# Designing an antibody Fv against Yersinia pestis YebF

The target was the YebF/Cmi domain of the protein YebF from Yersinia pestis. Its binding site spanned several strands and the neighbouring helices and loops, with exposed hydrophobic side chains among polar and charged ones.

Target sequence: KVPACIGLNQSQVATQVKRDFLQNRIPRWEADKKQLGTDKPVVWINVVDIIGKDDIWQVPLIARGNKGDKTYQVVLDCKSGTMTYTGL

Starting Fv: VH: QVQLVQSGAEVKKPGASVKVSCKASGYTFTHYLMHWVRQAPGQGLEWMGYISPLLGLANYHQNFKDRVTMTRDTSISTAYMELSRLRSDDTAVYYCARRGILTRDDEDSYPWGQGTTVTVSS VL: DIVMSQSPSSLSASVGDRVTITCKSSQSLYSSLNQIEYLAWYQQKPGKSPKLLIYWNTYRASGVPDRFSGSGSGTDFTLTISSLQPEDFATYYCQQDLNGLTFGQGTKLEIK

Predicted structure:
């Protein structure tokens, strides 16, 4: 489901996660859109807060909307091709 | 409420090792990275590295890479920093600090532990 | 490492004064990914751990009074305290988090 991501660096991982959130995730997540007050939140990923090894990555993500913020922990597993979001 | 409670002060001789603990409460331990920062007497802050409690992975600043080990025990929500081959200039207060995600509503913006004084003297 | 240089090293001021502290980085802290500056300011009182004041250059952390503000861009940044209060006497650190973390050497703000 996720594009091939083996061999990426922190910055490339951040780009992929941000793209996936905005294009594939938040459009489908009605409750989160309601909490944010928008379907187009501003997204921030601090590259220094990304850690990964052997193509498995932990990526914190902040979505900021009109009514509030929503934070996620994102685990990108490039071997299985999965990107898992956990709300914080 | 978020709390980071560190182990007590240590006095060590040069060449020894020290292991400082940092017990987290008030949040889900595996959701946030834990950083370690030290401060020598009368000096500024020096970043040492961080660990992911979720993955068990750590990244160390180059200056500490060959002497520091960061670990954690998720069953007791505790992070550890061990510094080996201690020198007198390792005398400092050592802090754990949770990095993570800042929101407009978050009252605990980047919580820090109370600090652990490590004194290295012969 | 990205080197962070603060000035002045110390400063004496009176309650009610407007105070500025500057911070210069050895390379730009701007990130096009997020379109923000990766610069933070911390306050530290004697015997206490640091407290975050400002993140991403201009965003106040929760609970930080409006008198604290951050400005600047690229490599040059300023923390301003618009009307100094008695509780503001402390040491202030800038910190970059674009690539690793590095802190400035600190600015001690003392009562005149």
């Amino acid at each position: 489901k996720v594009p091939a991501c083996i061999g990426l660096n922190q910055s490339q991982v951040a780009t992929q996660v941000k793209r996936d959130f905005l294009q594939n995730r938040i459009p489908r997540w009605e409750a989160d859109k309601k909490q944010l007050g928008t379907d187009k939140p501003v997204v921030w990923i601090n590259v220094v807060d990304i850690i990964g090894k052997d193509d498995i990555w932990q990526v914190p993500l902040i979505a900021r909307g009109n009514k509030g913020d929503k934070t996620y922990q994102v685990v990108l597993d490039c071997k299985s091709g999965t990107m898992t979001y956990t709300g914080l | 409420q978020v709390q980071l409670v560190q182990s007590g002060a240590e006095v060590k001789k040069p060449g020894a090792s020290v292991k400082v603990s940092c017990k987290a409460s008030g949040y889900t331990f595996t959701h946030y990275l834990m950083h370690w920062v030290r401060q020598a007497p009368g000096q500024g802050l020096e970043w040492m590295g961080y660990i992911s409690p979720l993955l068990g992975l750590a990244n160390y600043h180059q200056n500490f890479k060959d002497r520091v080990t960061m670990t954690r025990d998720t069953s007791i929500s505790t992070a550890y920093m061990e510094l080996s081959r201690l020198r007198s200039d390792d005398t400092a207060v050592y802090y754990c600090a949770r990095r993570g995600i800042l929101t407009r509503d978050d009252e605990d913006s980047y919580p820090w532990g109370q600090g652990t004084t490590v004194t290295v003297s012969s | 490492d990205i080197v962070m240089s603060q000035s002045p090293s110390s400063l004496s001021a009176s309650v009610g004064d407007r105070v500025t502290i500057t911070c210069k980085s050895s390379q730009s802290l701007y990130s096009s990914l997020n379109q923000i500056e990766y610069l933070a300011w911390y306050q530290q009182k004697p015997g206490k751990s640091p407290k975050l004041l400002i993140y991403w250059n201009t965003y106040r952390a929760s609970g930080v009074p409006d008198r604290f503000s951050g400005s600047g861009s690229g490599t040059d940044f300023t923390l301003t305290i618009s009307s100094l209060q008695p509780e503001d006497f402390a040491t202030y650190y800038c910190q970059q988090d674009l690539n690793g973390l590095t802190f400035g050497q600190g600015t001690k703000l003392e009562i005149k």

All structures and binding effects described here were computed, not measured. Numbering is sequential along each chain. Binder residues carry the label VH or VL, and unlabelled residues belong to the target. Each variant was built on and compared with the best design so far, called the parent.

## VH H31N and VL Y59W

VH His31 rested against the target's Leu88, and VL Tyr59 against its Trp44. Upon mutation of both, the complex was predicted to form less readily. No reliable pose emerged to explain why, and the starting design remained the parent.

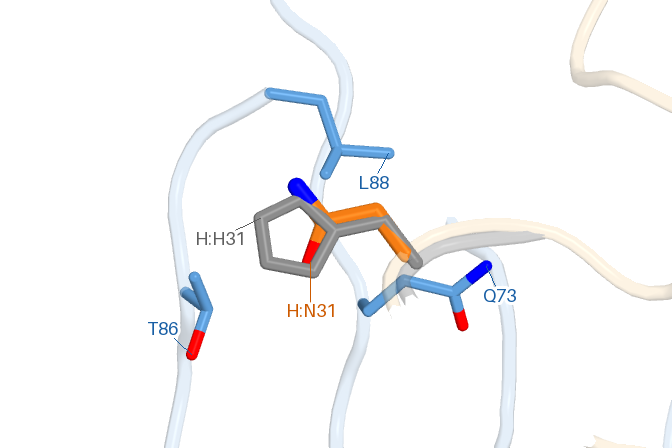
VH H31N, with the old side chain in gray, the new one in orange, and target Gln73, Thr86 and Leu88 in blue. In every panel, a dashed line is a polar contact in that particular model; the text follows the consensus of the predictions, so the two can differ.

## VL N34D

VL Asn34 lay against Trp44 and hydrogen-bonded to the Ile45 backbone. Predicted binding after N34D was reduced, and the mutation was dropped. The pose was uncertain, but aspartate lacks asparagine's side-chain hydrogen-bond donor, and its charge may sit poorly against the target backbone.

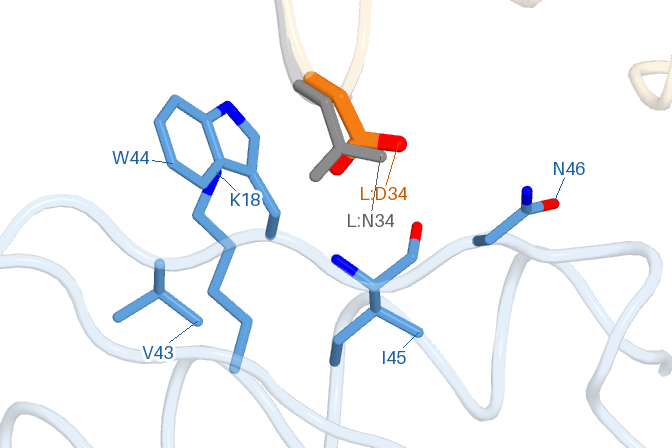
VL N34D beside target Lys18, Trp44, Ile45 and Asn46.

## VH L102P

VH Leu102, in CDR-H3, only grazed Ile62, Arg64 and Asp69. The L102P variant was predicted to engage the target far more strongly than the parent did, and replaced it. Proline itself made little contact, although VH His35 gained a hydrogen bond to Asp49. Its ring restricts the backbone and may have held the loop in a shape suited to binding.

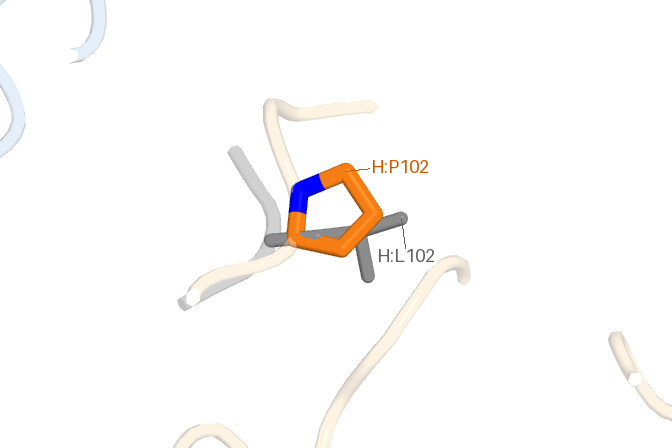
VH L102P, with no target residue near enough to be drawn.

## VH I101L/T103K and VL L101I

VH Ile101 touched Ile62, VH Thr103 touched Ile62 and Asp69, and VL Leu101 touched Val48. Applied to the parent, the mutations favored predicted binding, and all were kept. VH Leu101 spread across Asn46, Pro60, Leu61 and Ile62, VH Lys103 lay along Asp69 and Thr71, and VL Ile101 only brushed Val48. Broader hydrophobic packing and a positive charge near Asp69 may both have helped, but neither was isolated.

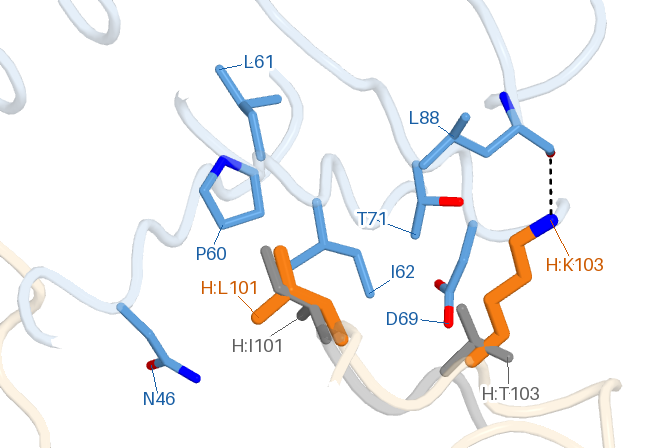
VH I101L/T103K with target Asn46, Pro60, Leu61, Ile62, Asp69 and Thr71.

## VH H31L/A58I and VL W56M

VH His31 touched Leu88, VH Ala58 scarcely reached Ile51, and VL Trp56 packed against Trp44 and Ile62 while hydrogen-bonding to Asn46. With these mutations introduced, the computed verdict was a large impairment, and the parent stood. VH Leu31 added contact with Gln73, but VL Met56 retained only Trp44. Losing the broad indole ring is one plausible cause among the combined changes.

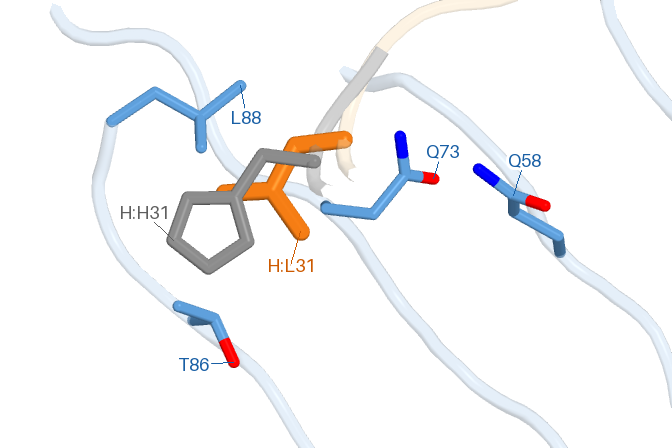
VH H31L near target Gln58, Gln73, Thr86 and Leu88.

## VH K103Q/R104Y and VL I36F

VH Lys103 touched Asp69 and Thr71, and VL Ile36 touched Trp44. VH Arg104 lay against Arg64, formed a salt bridge with Asp69 and hydrogen-bonded to the Gly65 backbone. Modelled binding strength for the variant was far lower than for the parent. VH Gln103 gained a hydrogen bond to Thr71 and VL Phe36 still met Trp44, but VH Tyr104 lacked the salt bridge and the Gly65 bond. Removing both positive charges beside Asp69 probably hurt this discarded variant.

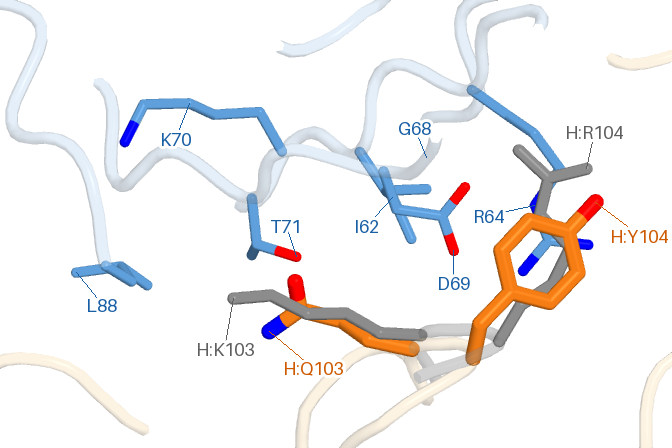
VH K103Q/R104Y with target Arg64, Gly68, Asp69 and Thr71.

## VL Y59W

VL Tyr59, which leaned on Trp44, was now mutated alone. Upon Y59W, the complex was predicted to form less readily, so tyrosine stayed. Tryptophan reached Arg64 as well as Trp44, but VH Pro102 lost its backbone hydrogen bond to Arg64. The larger ring may have disturbed the seating of CDR-H3.

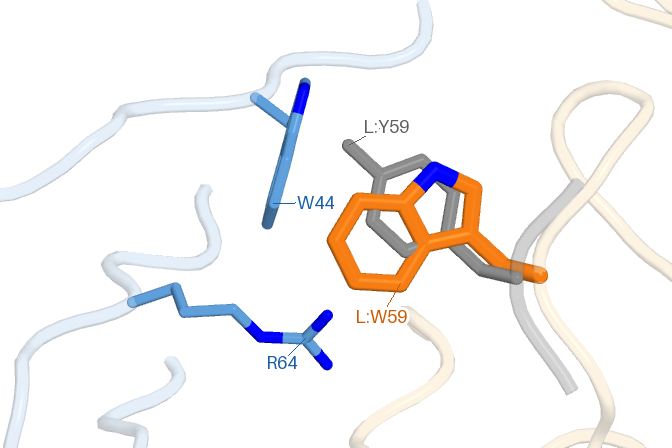
VL Y59W beside target Trp44 and Arg64.

## VH L33N and VL G100S

VH Leu33 sat against Asp49, while VL Gly100 hardly touched Val48. Predicted binding after the two mutations was slightly improved, and both were carried forward. VH Asn33 hydrogen-bonded to Gln58 and the Asp49 backbone. VL Ser100 stayed peripheral, though nearby VL Asp97 gained a hydrogen bond to Asn46. A small amide plausibly suited the polar surroundings better than leucine.

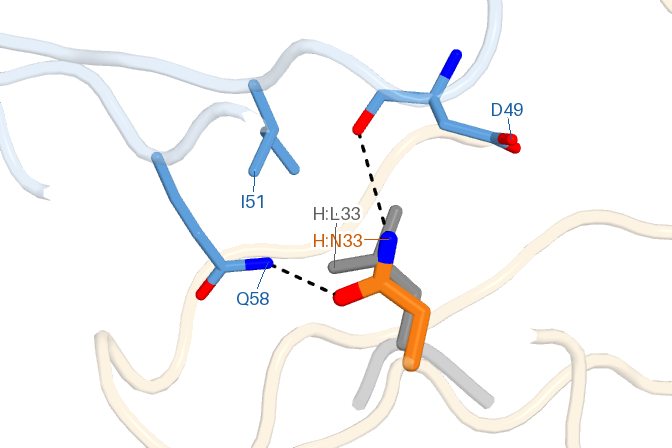
VH L33N with target Asp49, Ile51 and Gln58.

## VH H31N/N33Y and VL L33F

VH His31 contacted Gln73, Thr86 and Leu88, VH Asn33 bridged Asp49 and Gln58, and the VL Leu33 backbone hydrogen-bonded to Lys18. The variant was predicted to engage the target far less strongly than the parent did, and was set aside. Both new rings made wider contact, VH Tyr33 reaching Ile51 and Pro60, and VL Phe33 reaching Ala14, Thr15 and Ile45. However, VH Tyr32 lost Leu88 and VH Pro102 lost its bond to Arg64, so the added bulk may have displaced neighbouring contacts.

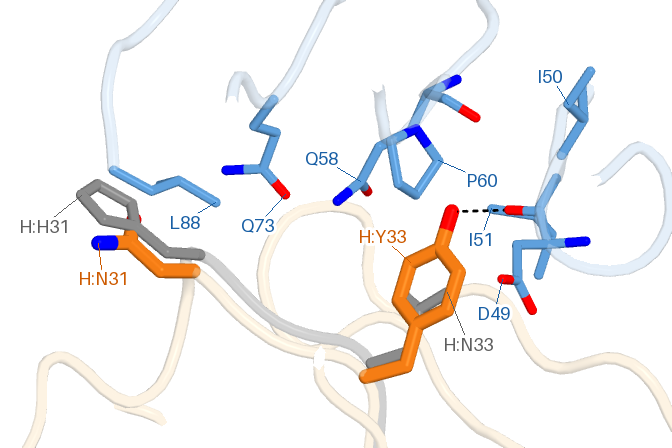
VH H31N/N33Y with target Asp49, Ile51, Gln58, Pro60, Gln73 and Leu88.

## VH S52T/R104N

VH Ser52 hydrogen-bonded to Gln58, and VH Arg104 held Arg64, Gly65 and Asp69. Applied to the parent, S52T/R104N strongly disfavored predicted binding and was not kept. No dependable pose was obtained. Asparagine could not have preserved the salt bridge to Asp69, although threonine's extra methyl group may also have contributed.

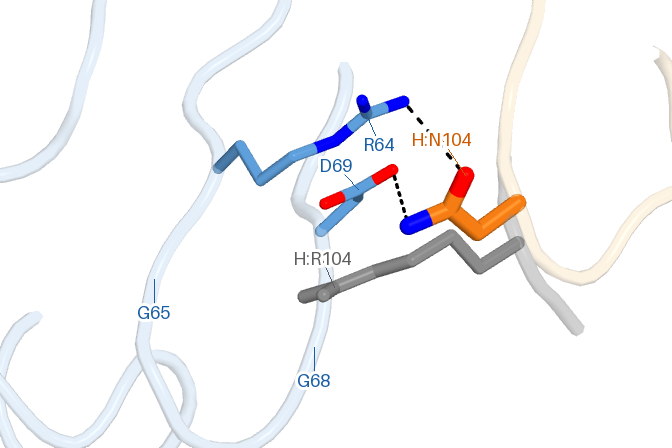
VH R104N near target Arg64, Gly65, Gly68 and Asp69.

## VL L33S

VL Leu33 hydrogen-bonded to Lys18 through its backbone. With L33S introduced, the computed verdict was essentially no change, and leucine was retained. Serine made the same bond, which likely explains why the side chain mattered little.

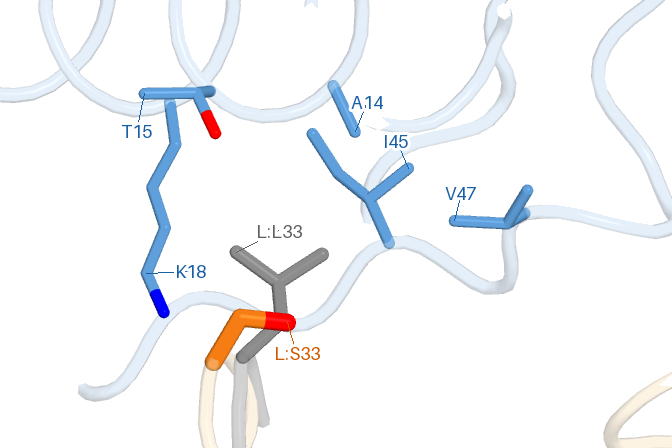
VL L33S near target Ala14, Thr15, Lys18 and Ile45.

## VH S52Q/N59W/R99N

VH Ser52 bonded to Gln58, VH Asn59 skimmed Val48 and Ile51, and VH Arg99 formed a salt bridge with Asp49. Predicted binding strength for the variant was far lower than for the parent, which stayed. The complex could not be modelled with confidence. Crowding by larger CDR-H2 side chains and loss of the positive charge are both possible causes.

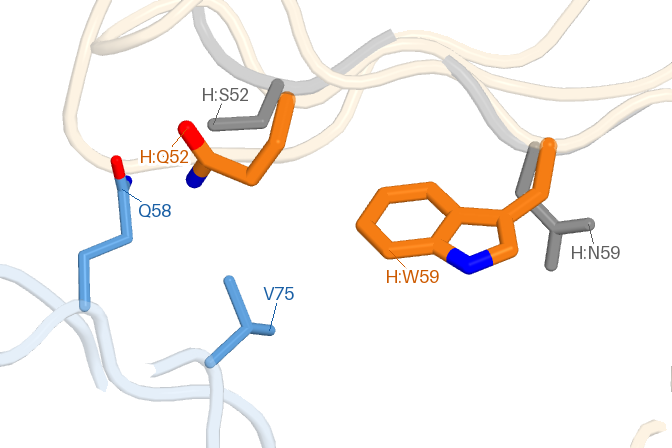
VH S52Q/N59W, with the old binder laid onto the new pose, near target Gln58 and Val75.

## VH H31N and VL L33F

VH His31, at Gln73, Thr86 and Leu88, and VL Leu33, at Lys18, were mutated again with VH Asn33 left intact. The complex was predicted to form about as readily, and the parent was kept. VH Asn31 lost Thr86, while VL Phe33 packed against Ala14, Thr15 and Lys18. This pointed to VH N33Y as the damaging mutation in the earlier triple variant.

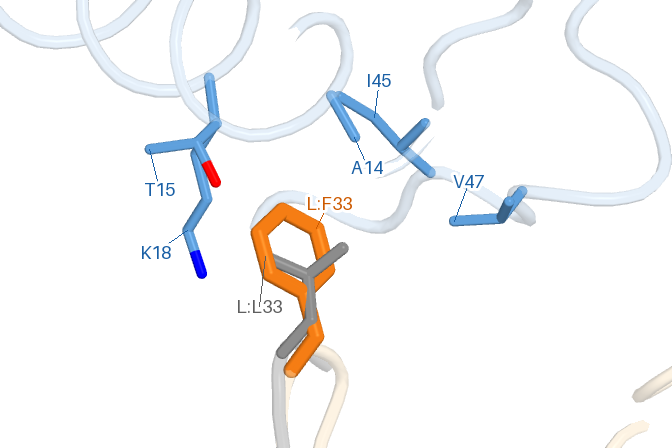
VL L33F beside target Ala14, Thr15 and Lys18.

## VL D97S/L98H

VL Asp97 hydrogen-bonded to Asn46, and VL Leu98 had no lasting target contact. Predicted binding after D97S/L98H was about unchanged, and neither mutation was adopted. VL Ser97 bonded to Asn46 through both side chain and backbone, apparently standing in for aspartate, while VL His98 stayed clear of the target. VH Arg99 lost its salt bridge to Asp49 without evident net cost.

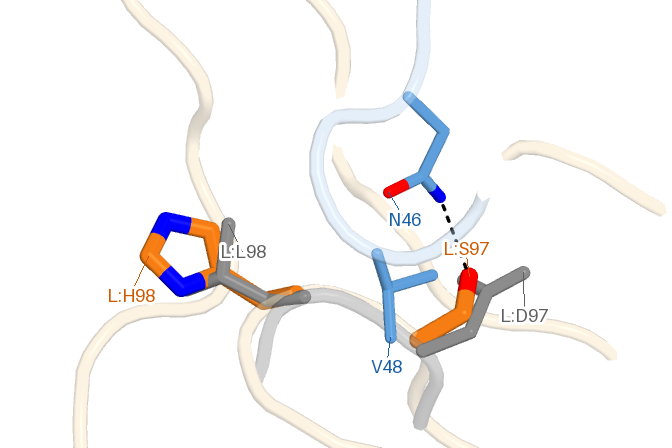
VL D97S/L98H with target Asn46 and Val48.

## VH L55V

VH Leu55, in CDR-H2, rested on Gln58. The L55V variant was predicted to engage the target far less strongly than the parent did, so leucine stayed. Valine hardly reached Gln58, and CDR-H1 lost contacts with Gln58, Gln73 and Leu88. Leucine's extra length may have supported the fit of both loops.

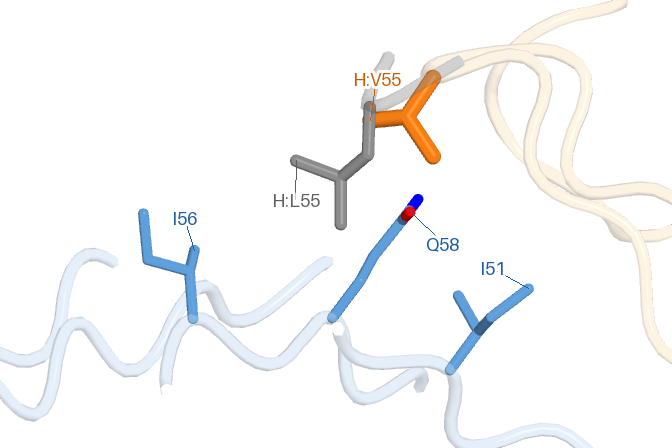
VH L55V near target Ile51, Ile56 and Gln58.

## VH K103R

VH Lys103 lay along Asp69 and Thr71 and hydrogen-bonded to the Leu88 backbone. Applied to the parent, K103R favored predicted binding and was carried forward. Arginine kept those contacts and added a hydrogen bond to Thr71, while VH Arg104 gained one to the Gly68 backbone. The guanidinium group probably helped by offering more donors with the same charge.

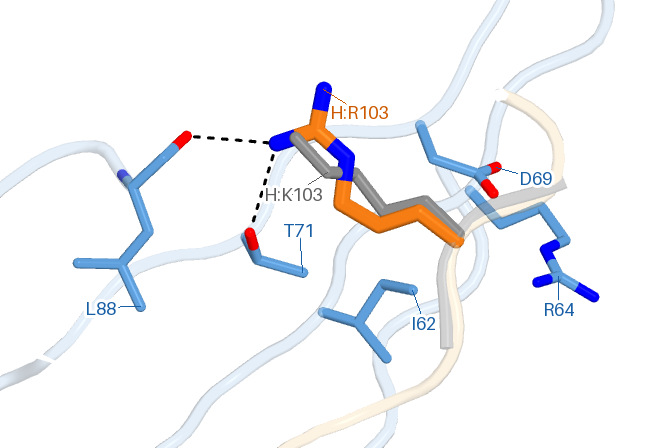
VH K103R with target Asp69, Thr71 and Leu88.

## VH H35K/R104T

VH His35 only brushed Asp49 in this parent, whereas VH Arg104 engaged Arg64, Gly65, Gly68 and Asp69. With H35K/R104T introduced, the computed verdict was impairment, and the pair was dropped. VH Lys35 made no stable contact. VH Thr104 still hydrogen-bonded to Asp69 but lost the salt bridge and the glycine backbone bonds, a likely contributor.

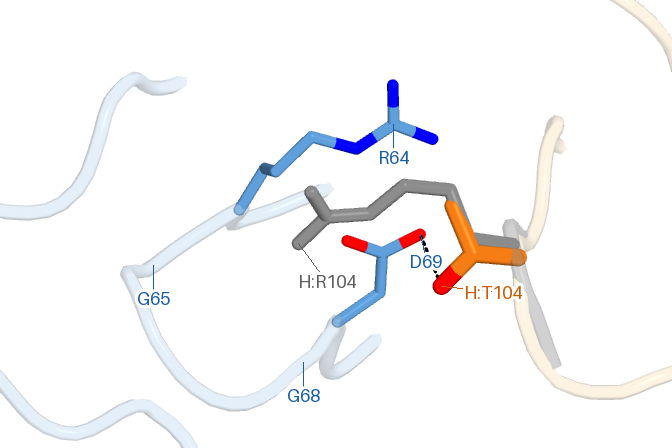
VH R104T near target Arg64, Gly65, Gly68 and Asp69.

## VH R104E and VL N34Y

VH Arg104 paired with Asp69 despite lying near the positive Arg64, and VL Asn34 met Trp44 and the Ile45 backbone. Expected binding strength for the variant was far lower than for the parent, which was retained. VH Glu104 formed a salt bridge with Arg64 but brought a negative charge next to Asp69 and lost the glycine bonds. VL Tyr34 packed more widely but gave up the Ile45 hydrogen bond. Either exchange could have been costly.

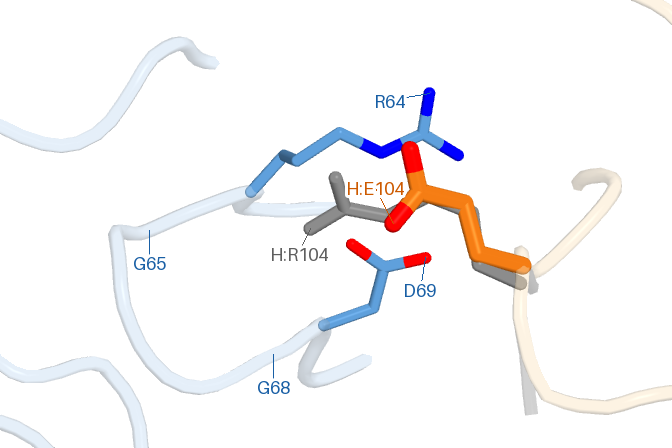
VH R104E near target Arg64, Gly65, Gly68 and Asp69.

## VL L98H

VL Leu98, in CDR-L3, had no persistent contact with the target. Upon L98H alone, the complex was predicted to form about as readily, and the parent stood. Histidine only grazed Val48, consistent with a tolerant position at the rim.

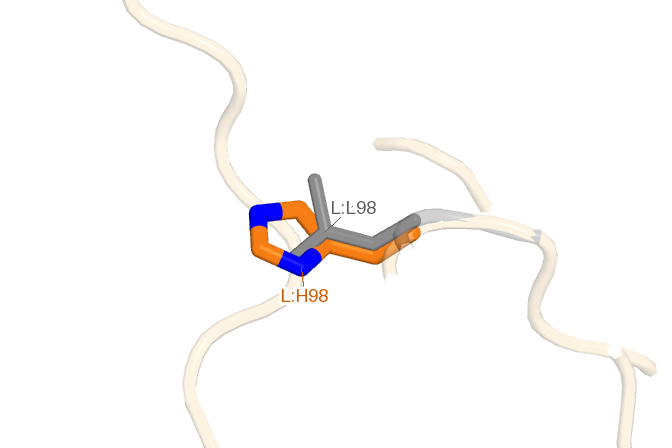
VL L98H, with no target residue near enough to be drawn.

## The resulting design

The best design was the VH K103R variant, which differed from the start by VH L33N/I101L/L102P/T103R and VL G100S/L101I. It was predicted to bind far better than the starting Fv, with a confidently modelled interface.

Final Fv: VH: QVQLVQSGAEVKKPGASVKVSCKASGYTFTHYNMHWVRQAPGQGLEWMGYISPLLGLANYHQNFKDRVTMTRDTSISTAYMELSRLRSDDTAVYYCARRGLPRRDDEDSYPWGQGTTVTVSS VL: DIVMSQSPSSLSASVGDRVTITCKSSQSLYSSLNQIEYLAWYQQKPGKSPKLLIYWNTYRASGVPDRFSGSGSGTDFTLTISSLQPEDFATYYCQQDLNSITFGQGTKLEIK

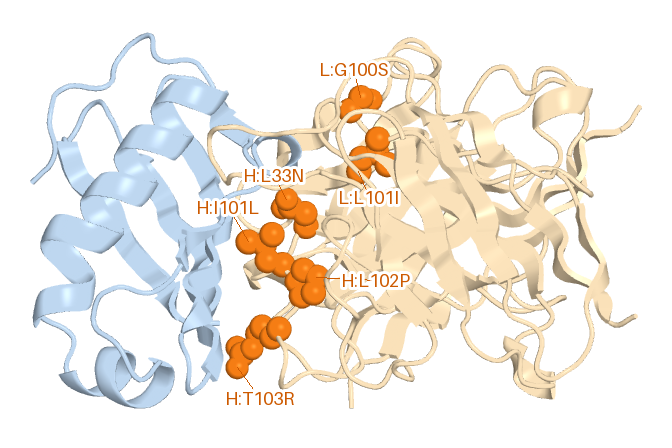
The final complex, with the target in pale blue, the binder in pale orange and side chains that differ from the start as orange spheres.

## What the predictions favored against YebF

In CDR-H3, the predictions favored proline at VH 102, probably for loop shape, and arginines at VH 103 and 104 around Asp69, Thr71 and the nearby backbone. Leucine at VH 101 covered Pro60, Leu61 and Ile62, though it was never tested alone. Every variant that replaced VH Arg104 fared worse, but each carried other mutations too.

Around Asp49 and Gln58, the preferred arrangement was small polar side chains at VH 33 and 52, with leucine at VH 55. Around Trp44, it was the original VL Asn34, Trp56 and Tyr59. VL 33, 97 and 98 tolerated the substitutions tried, without predicted gain.

The predictions argued against removing positive charge near Asp69, shortening VH Leu55, and placing tyrosine at VH 33, aspartate at VL 34 or tryptophan at VL 59. Larger aromatic side chains often touched more of the target, yet no variant that introduced one improved predicted binding.